# Reading the interface between a minibinder and an HxlR family regulator

The surface this binder covers is mostly helical, a spread of nonpolar side chains interspersed with charged ones. It belongs to an HxlR family transcriptional regulator from Bacteroidota, and the 71-residue minibinder meets it mainly with its own helices 1 and 3. All structures here are computed, and so is every verdict on whether a swap helps, harms or preserves binding; nothing is measured.

Target sequence: MIRKEIKKDFDMAECSVRNILDRFGDKWSLMVIDLLREGKLRYSELDNKIESISQKMLTVTLKSLETDGLISRKVYPQIPPRVEYTLTELGQTLLPAIDMLKKWAADSMPAILAARSKMATPSAP

Starting binder: MSEEEARALERSFERLLEPIGRMLAEERAKRTGSSPEAQERFARNFRGSRLYRAFFAFALSELAEEFRKAQ

Predicted starting complex, target first:
């Protein structure tokens, strides 16, 4: 099962990112957590930092993370109200795992590129 | 991608995820004071969890981005 899923993702030059996301869930949850590592952010700041996310998806993602206890939402009594998001202590436990996943991706790419170079394009000598 | 290359990548990813489950159980215990039973339950259930699926999707997204940068 995982082997089949990785093979499809490795062929991603021919596969859309949408198909990958539809099969494995959403990548937005960990992106939001990663952005909050440095401190609180407002909704508009998160929306700007993740250019490809729709507002609908960002809202769903934030609600899901709050429900899971990974982020905290705080409303400041101002006019207009300021809404800020922060990592909870539980949410902070995910940061080392996020770092390991980023390193894995970076470390894996040279090996993949080397393998593809050995396969040579049809035009290679 | 060859079947052999796909298997190697799969093994690499599975090797990454095993220690992540243990590390997360330990980090949660340090930060939340969770019971030993809660830690074991978390570690046991991690592979089938929504959190594991999110980790997998994020890792694949990061790999795809690295691939685009290399083109």

Each variant makes one swap in the best design so far and is compared with that design. A swap carries forward only if it improves the prediction.

## Along binder helix 3

Problem: Which way does Phe56Arg shift predicted affinity for the target?

Solution: Upward; affinity likely rises. Phenylalanine rests against target Ile6 and Phe24, whereas arginine forms a salt bridge with target Asp9. The charge pair appears to be worth more than the lost packing, even though binder Leu60 also lets go of target Ile20. Arg56 carries forward.

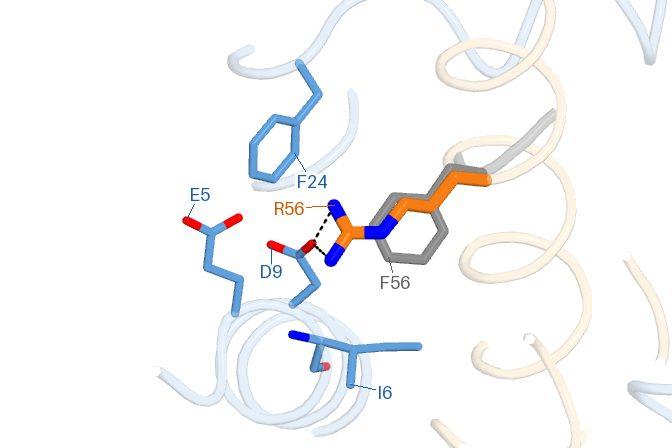
Phe56Arg, with the old side chain in gray, the new one in orange, and target Glu5, Ile6, Asp9 and Phe24 in blue. Dashes in these pictures mark polar contacts in a single prediction; only those that persist from model to model count as bonds in the text.

Problem: Gain, loss or no change from Glu66Ile?

Solution: A large predicted loss. Isoleucine keeps glutamate's contacts with target Ala105 and Ala106 and adds Met109, but the binder moves and its salt bridges to target Arg116 and Asp26 break. Losing the charge may matter, and a beta-branched residue is also less comfortable in a helix.

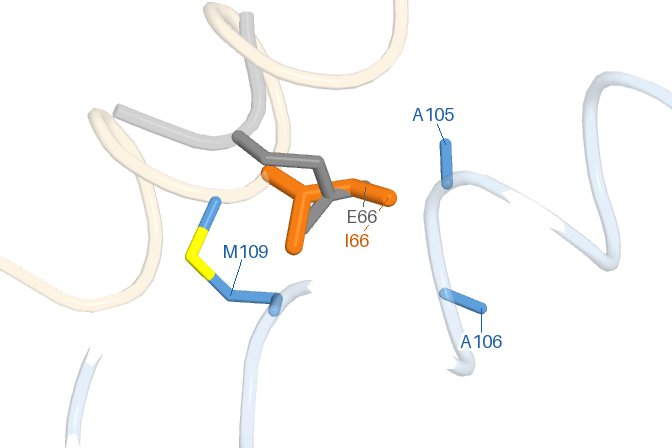
Glu66Ile beside target Ala105, Ala106 and Met109.

## The target helix around Leu101

Problem: Sort Leu17Met into one of three bins: predicted stronger binder, weaker binder, or no change.

Solution: Stronger binder, by prediction. Leu17, on helix 1, has no steady target contact, while methionine just grazes target Leu101. The binder resettles and its Phe13 also reaches Leu101, so the benefit of the more flexible side chain may be indirect. Met17 carries forward.

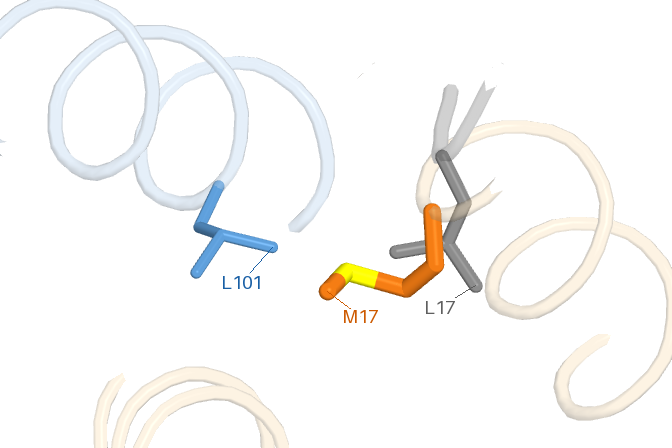
Leu17Met near target Leu101.

Problem: In which direction does Ala59Leu, on helix 3, move modelled affinity?

Solution: Downward; affinity likely drops sharply. Alanine touches target Trp104, and leucine extends to Leu101 and Ala105 as well. However, binder Ser12 loses its hydrogen bond to Trp104, and binder Phe13 parts from both Leu101 and Trp104. The extra bulk seems to crowd out its neighbors.

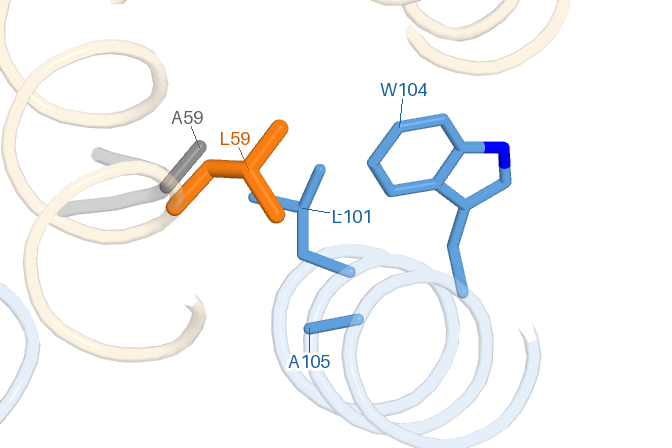
Ala59Leu among target Leu101, Trp104 and Ala105.

Problem: Does Ile20Ser bring a gain, a loss or no change?

Solution: A predicted loss. This helix 1 isoleucine lies against target Ala97 and Met100, while serine only brushes Met100. A small polar group probably covers this greasy patch poorly, and the repositioned binder's new contacts with target Ile6 and Lys7 do not compensate.

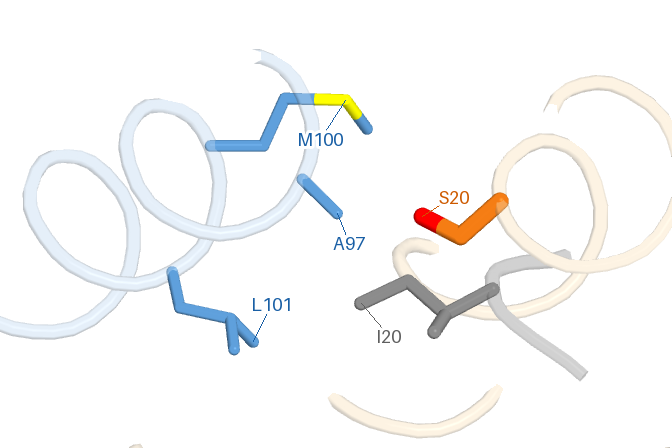
Ile20Ser facing target Ala97, Met100 and Leu101.

Problem: Is Met23Leu expected to bind more strongly, more weakly or about the same?

Solution: About the same, in the model. Methionine on helix 1 leans on target Pro96 and Ala97, and leucine touches them only lightly. Close packing here seems to be dispensable.

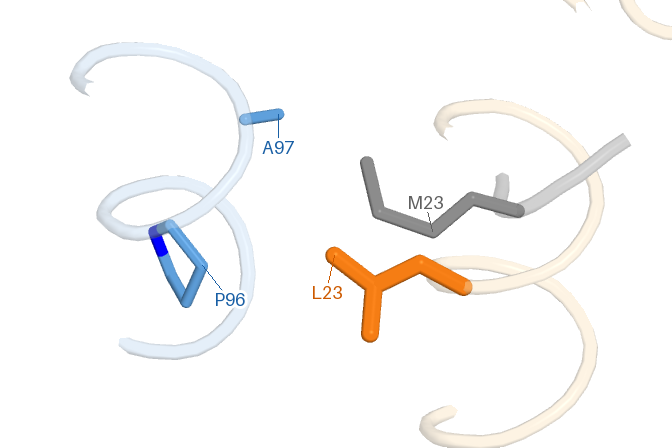
Met23Leu next to target Pro96 and Ala97.

## The body and far end of binder helix 3

Problem: Predict the direction in which Ala57Trp shifts affinity.

Solution: Downward; affinity likely falls. Alanine nestles against target Leu21 and Lys27. Tryptophan meets target Ile20 instead, and the salt bridge between binder Arg50 and target Asp68 disappears. The ring is probably too big for the niche alanine occupies.

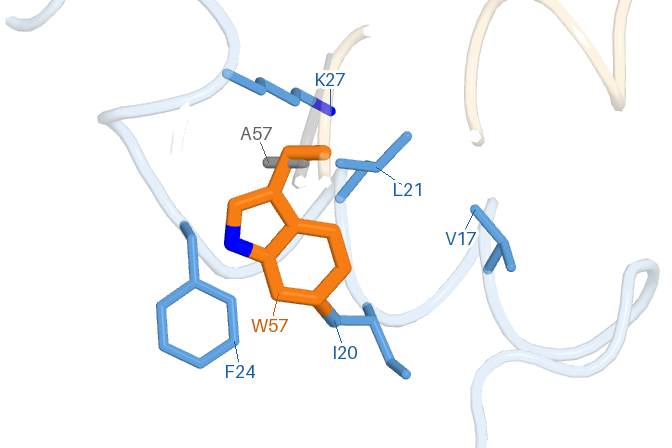
Ala57Trp with target Val17, Ile20, Leu21, Phe24 and Lys27.

Problem: Gain, loss or no change from Phe67Tyr?

Solution: Essentially no predicted change. Tyrosine keeps phenylalanine's contact with target Met109, reaches Leu113 and Arg116, and hydrogen bonds to Arg116 as the binder adjusts its position. These additions bring no clear benefit, perhaps because a hydrogen bond near the rim competes with water.

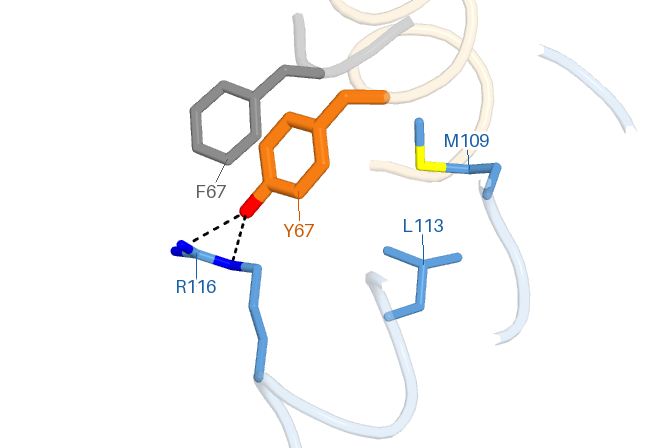
Phe67Tyr alongside target Met109, Leu113 and Arg116.

Problem: Which prediction fits Phe55Asn: stronger binder, weaker binder, or no change?

Solution: A weaker binder is expected. Phenylalanine sits against target Leu30, Ala97 and Leu101, and asparagine retains only the leucines. The binder moves, and its Phe13 leaves Leu101. Placing a polar amide among leucines probably costs hydrogen bonds to water without replacing them.

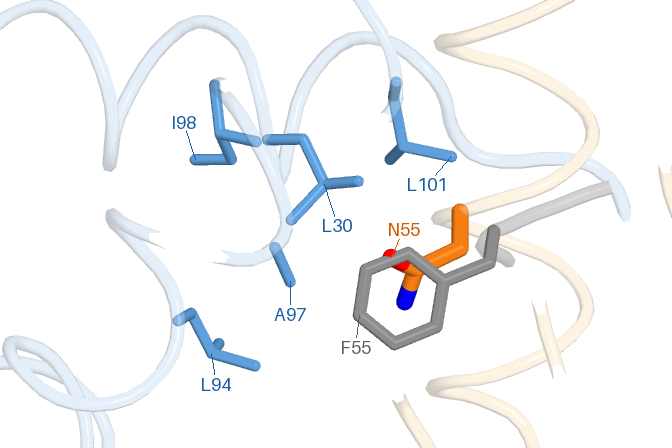
Phe55Asn amid target Leu30, Leu94, Ala97, Ile98 and Leu101.

Problem: Which way does Phe67Leu move computed affinity?

Solution: Neither way; affinity is likely about unchanged. Leucine preserves the contact with target Met109 and adds Ile112. Together with the tyrosine variant, this suggests that several sizeable side chains can cover Met109, aromatic or not.

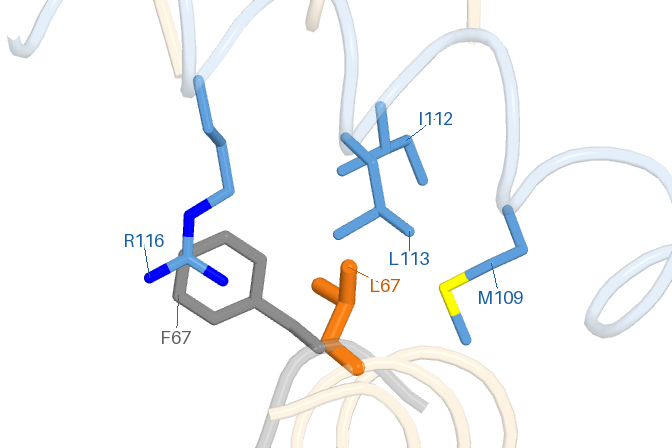
Phe67Leu with target Met109, Ile112, Leu113 and Arg116.

Problem: Is Glu62Phe a gain, a loss or neither?

Solution: A computed loss. Both side chains touch target Lys102, and phenylalanine adds Ala105. But the binder rearranges, separating its Phe58 from target Leu101 and breaking its Arg50 salt bridge to target Asp68, though other contacts form. An acid may suit the neighboring lysine better than a bulky ring does.

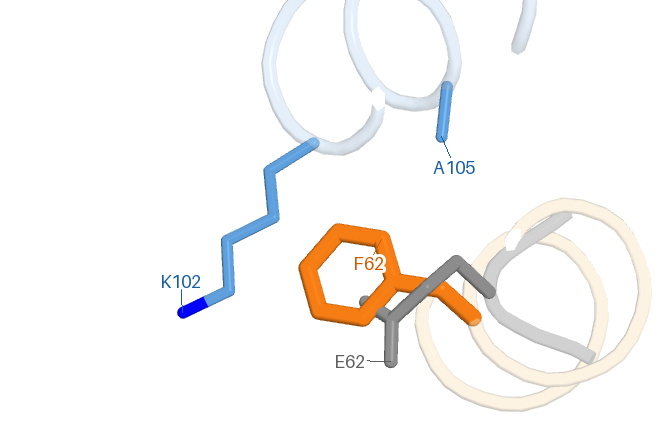
Glu62Phe near target Lys102 and Ala105, with the old binder laid onto the new pose.

Problem: Sort Phe58Ile by predicted binding: stronger, weaker or unchanged.

Solution: Weaker, in the model. Phenylalanine fits among target Leu30, Met31, Ile98, Leu101 and Lys102. With the binder displaced, isoleucine picks up target Lys27 but misses Ile98 and Lys102. Being nonpolar is apparently not enough, and the ring's reach seems to matter.

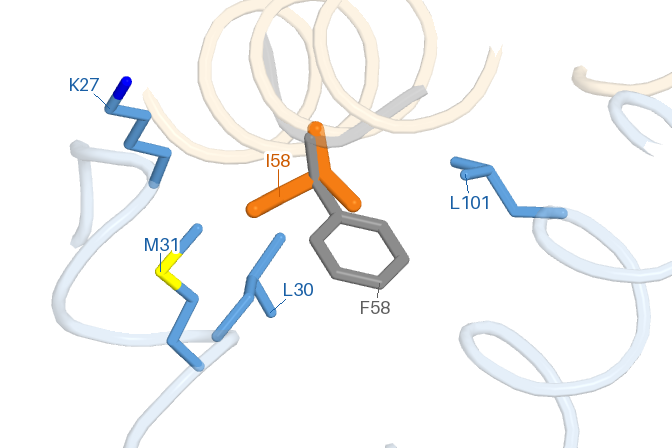
Phe58Ile with target Lys27, Leu30, Met31 and Leu101, the old binder overlaid on the new pose.

Problem: Where does Glu66Tyr send predicted affinity?

Solution: Downward; affinity likely drops. In the best design so far, glutamate touches target Ala105, Ala106 and Met109. So does tyrosine, so local contacts do not explain the result, although binder Arg31 loses a distant salt bridge to target Glu89. Since isoleucine also fares poorly, glutamate's charge or polarity may be useful here.

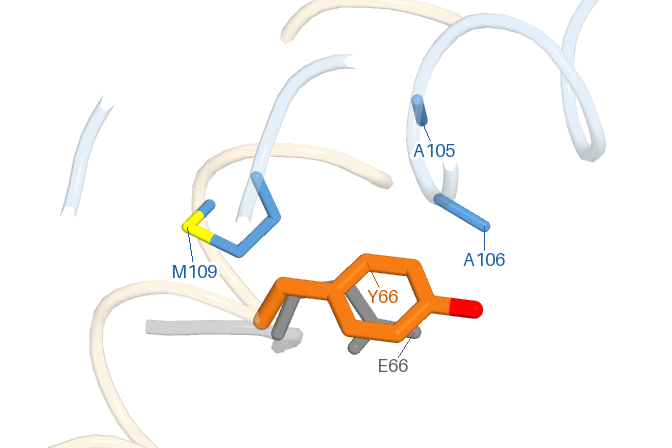
Glu66Tyr against target Ala105, Ala106 and Met109.

Problem: Gain, loss or no change from Ala70Met?

Solution: No appreciable change is predicted. Alanine skims target Met109 and Leu113, while methionine settles against both and against Pro110. At the tip of the helix, the added packing may merely offset the cost of holding a flexible side chain still.

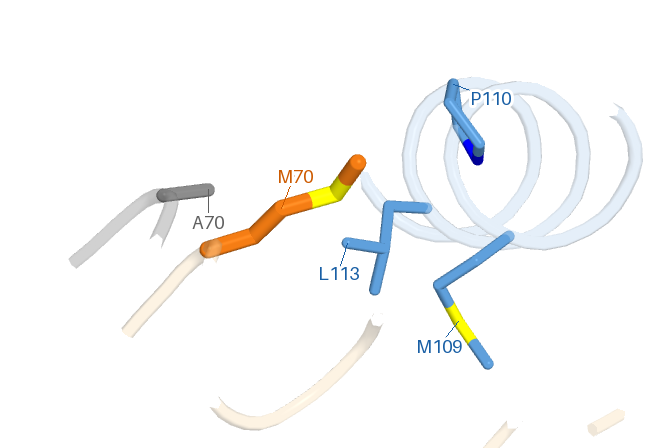
Ala70Met beside target Met109, Pro110 and Leu113.

## The central patch and the binder's N-terminal end

Problem: Which bin does the model give Leu16Val: stronger binder, weaker binder, or no change?

Solution: No real change is expected. Leucine on helix 1 meets target Met100, Leu101 and Trp104. The shorter valine gives up Leu101, while binder Pro19 gains a contact with Met100. Enough nonpolar coverage seems to survive.

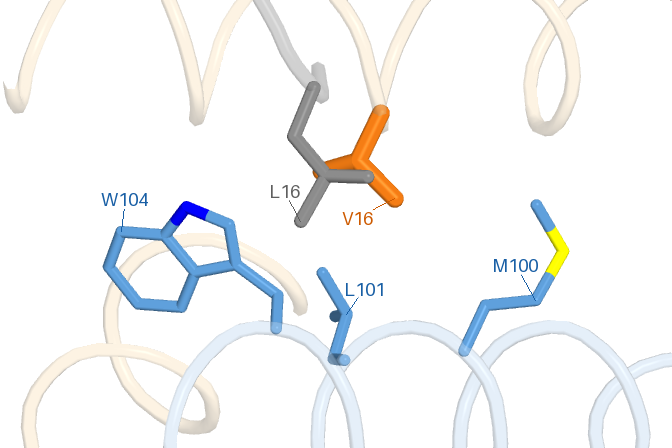
Leu16Val facing target Met100, Leu101 and Trp104.

Problem: Predict the direction in which Phe55Ala shifts affinity.

Solution: Upward; affinity likely rises. Alanine gives up the ring's contact with target Ala97 and only grazes Leu30 and Leu101. The binder reseats, shedding some other contacts, while its Met1 makes backbone hydrogen bonds to target Lys7 and Asp11 and touches Glu14. A small side chain may allow a better overall fit without asparagine's polar penalty. Ala55 carries forward.

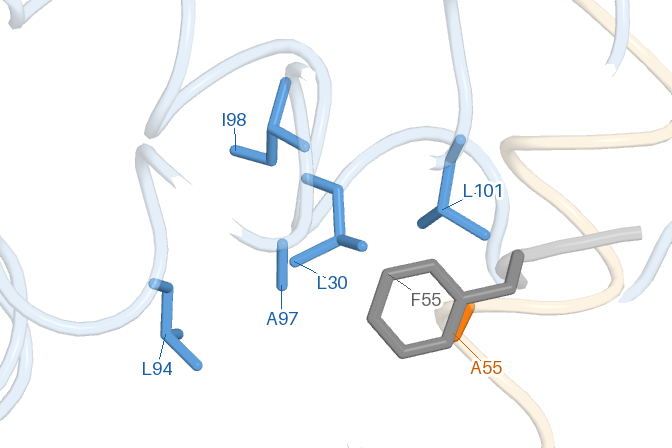
Phe55Ala among target Leu30, Leu94, Ala97, Ile98 and Leu101.

Problem: Does Glu3Asp give a gain, a loss or no change?

Solution: Little or no predicted change. Glutamate, at the start of helix 1, lies against target Ile2 and Lys7. The shorter aspartate keeps the charge and the Lys7 contact, suggesting that reaching Ile2 matters little.

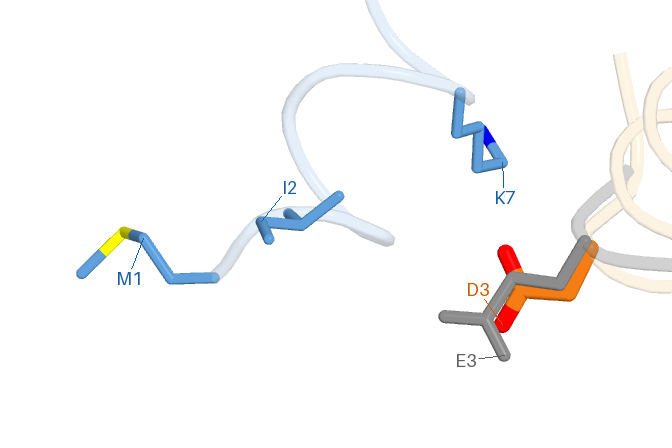
Glu3Asp near target Met1, Ile2 and Lys7.

Problem: Sort Ala55Trp: predicted stronger binder, weaker binder, or no change?

Solution: A much weaker binder, by prediction. Where alanine lightly touches target Leu30 and Leu101, tryptophan presses on both, plus Ala97 and Ile98. Meanwhile, binder Glu3, Leu51 and Leu63 lose target Ile2, Leu94 and Ala13, respectively. The large ring may act as a wedge, consistent with alanine outperforming phenylalanine.

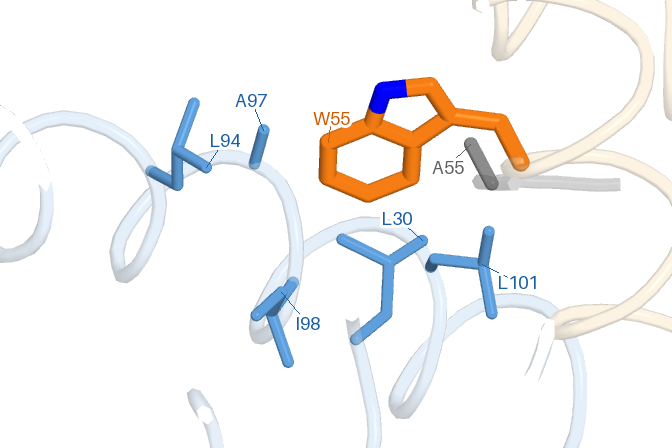
Ala55Trp amid target Leu30, Leu94, Ala97, Ile98 and Leu101.

Problem: Which way does Glu3Tyr shift modelled affinity?

Solution: Neither way; affinity likely stays about level. Tyrosine touches target Ile2 and Lys7, just as glutamate does. With a shorter acid and a neutral ring both tolerated, this position appears undemanding about size and charge.

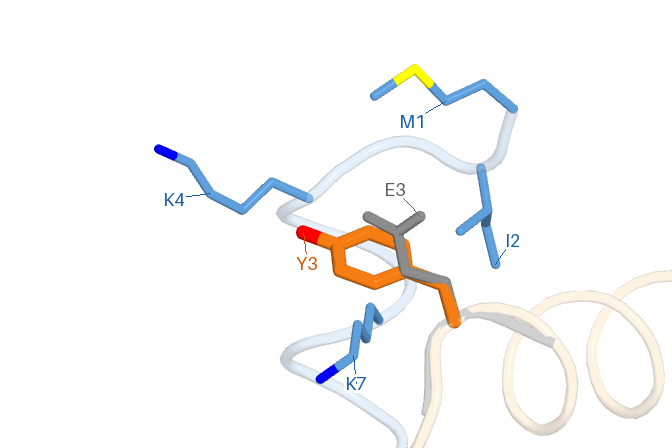
Glu3Tyr with target Met1, Ile2, Lys4 and Lys7.

## The whole interface

The best design overall is Leu17Met/Phe55Ala/Phe56Arg. It ranks far above the start, and its interface is predicted with confidence.

Final binder: MSEEEARALERSFERLMEPIGRMLAEERAKRTGSSPEAQERFARNFRGSRLYRAARAFALSELAEEFRKAQ

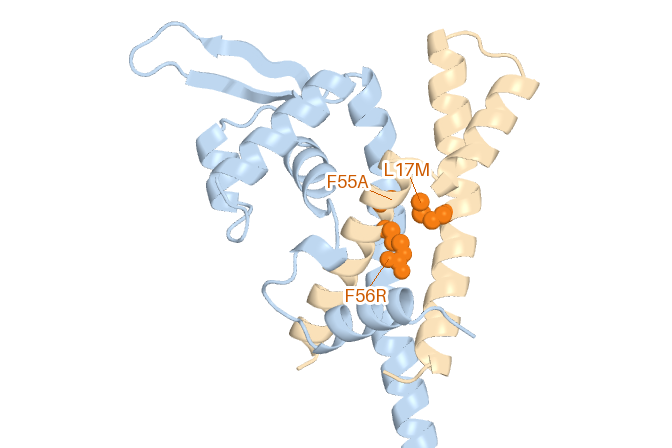
The final complex, with the target in pale blue, the binder in pale orange, and the Leu17Met/Phe55Ala/Phe56Arg side chains as orange spheres.

What does this target want from a binder? The predictions favor a nonpolar core, with an aromatic ring at binder position 58 spanning target Leu30, Met31, Ile98 and Leu101, and a substantial hydrophobic side chain at position 20. On helix 1, methionine is preferred to leucine at 17, and Ser12 and Phe13 seem to need clear access to target Trp104. Around that core, the predictions favor charge: arginine at 56 to pair with target Asp9, and glutamate at 62 and 66.

They also favor leaving room, with alanine at binder positions 55, 57 and 59. The swaps to avoid add bulk at those sites, put polar groups at 20 or 55, shorten the side chain at 58, or trade the glutamates at 62 and 66 for greasy or aromatic residues. Positions 3, 16, 23, 67 and 70 tolerate the alternatives tried without clear gain. On this surface, a side chain that touches more of the target can still lower predicted affinity, so each swap is best judged by how the whole binder sits afterward.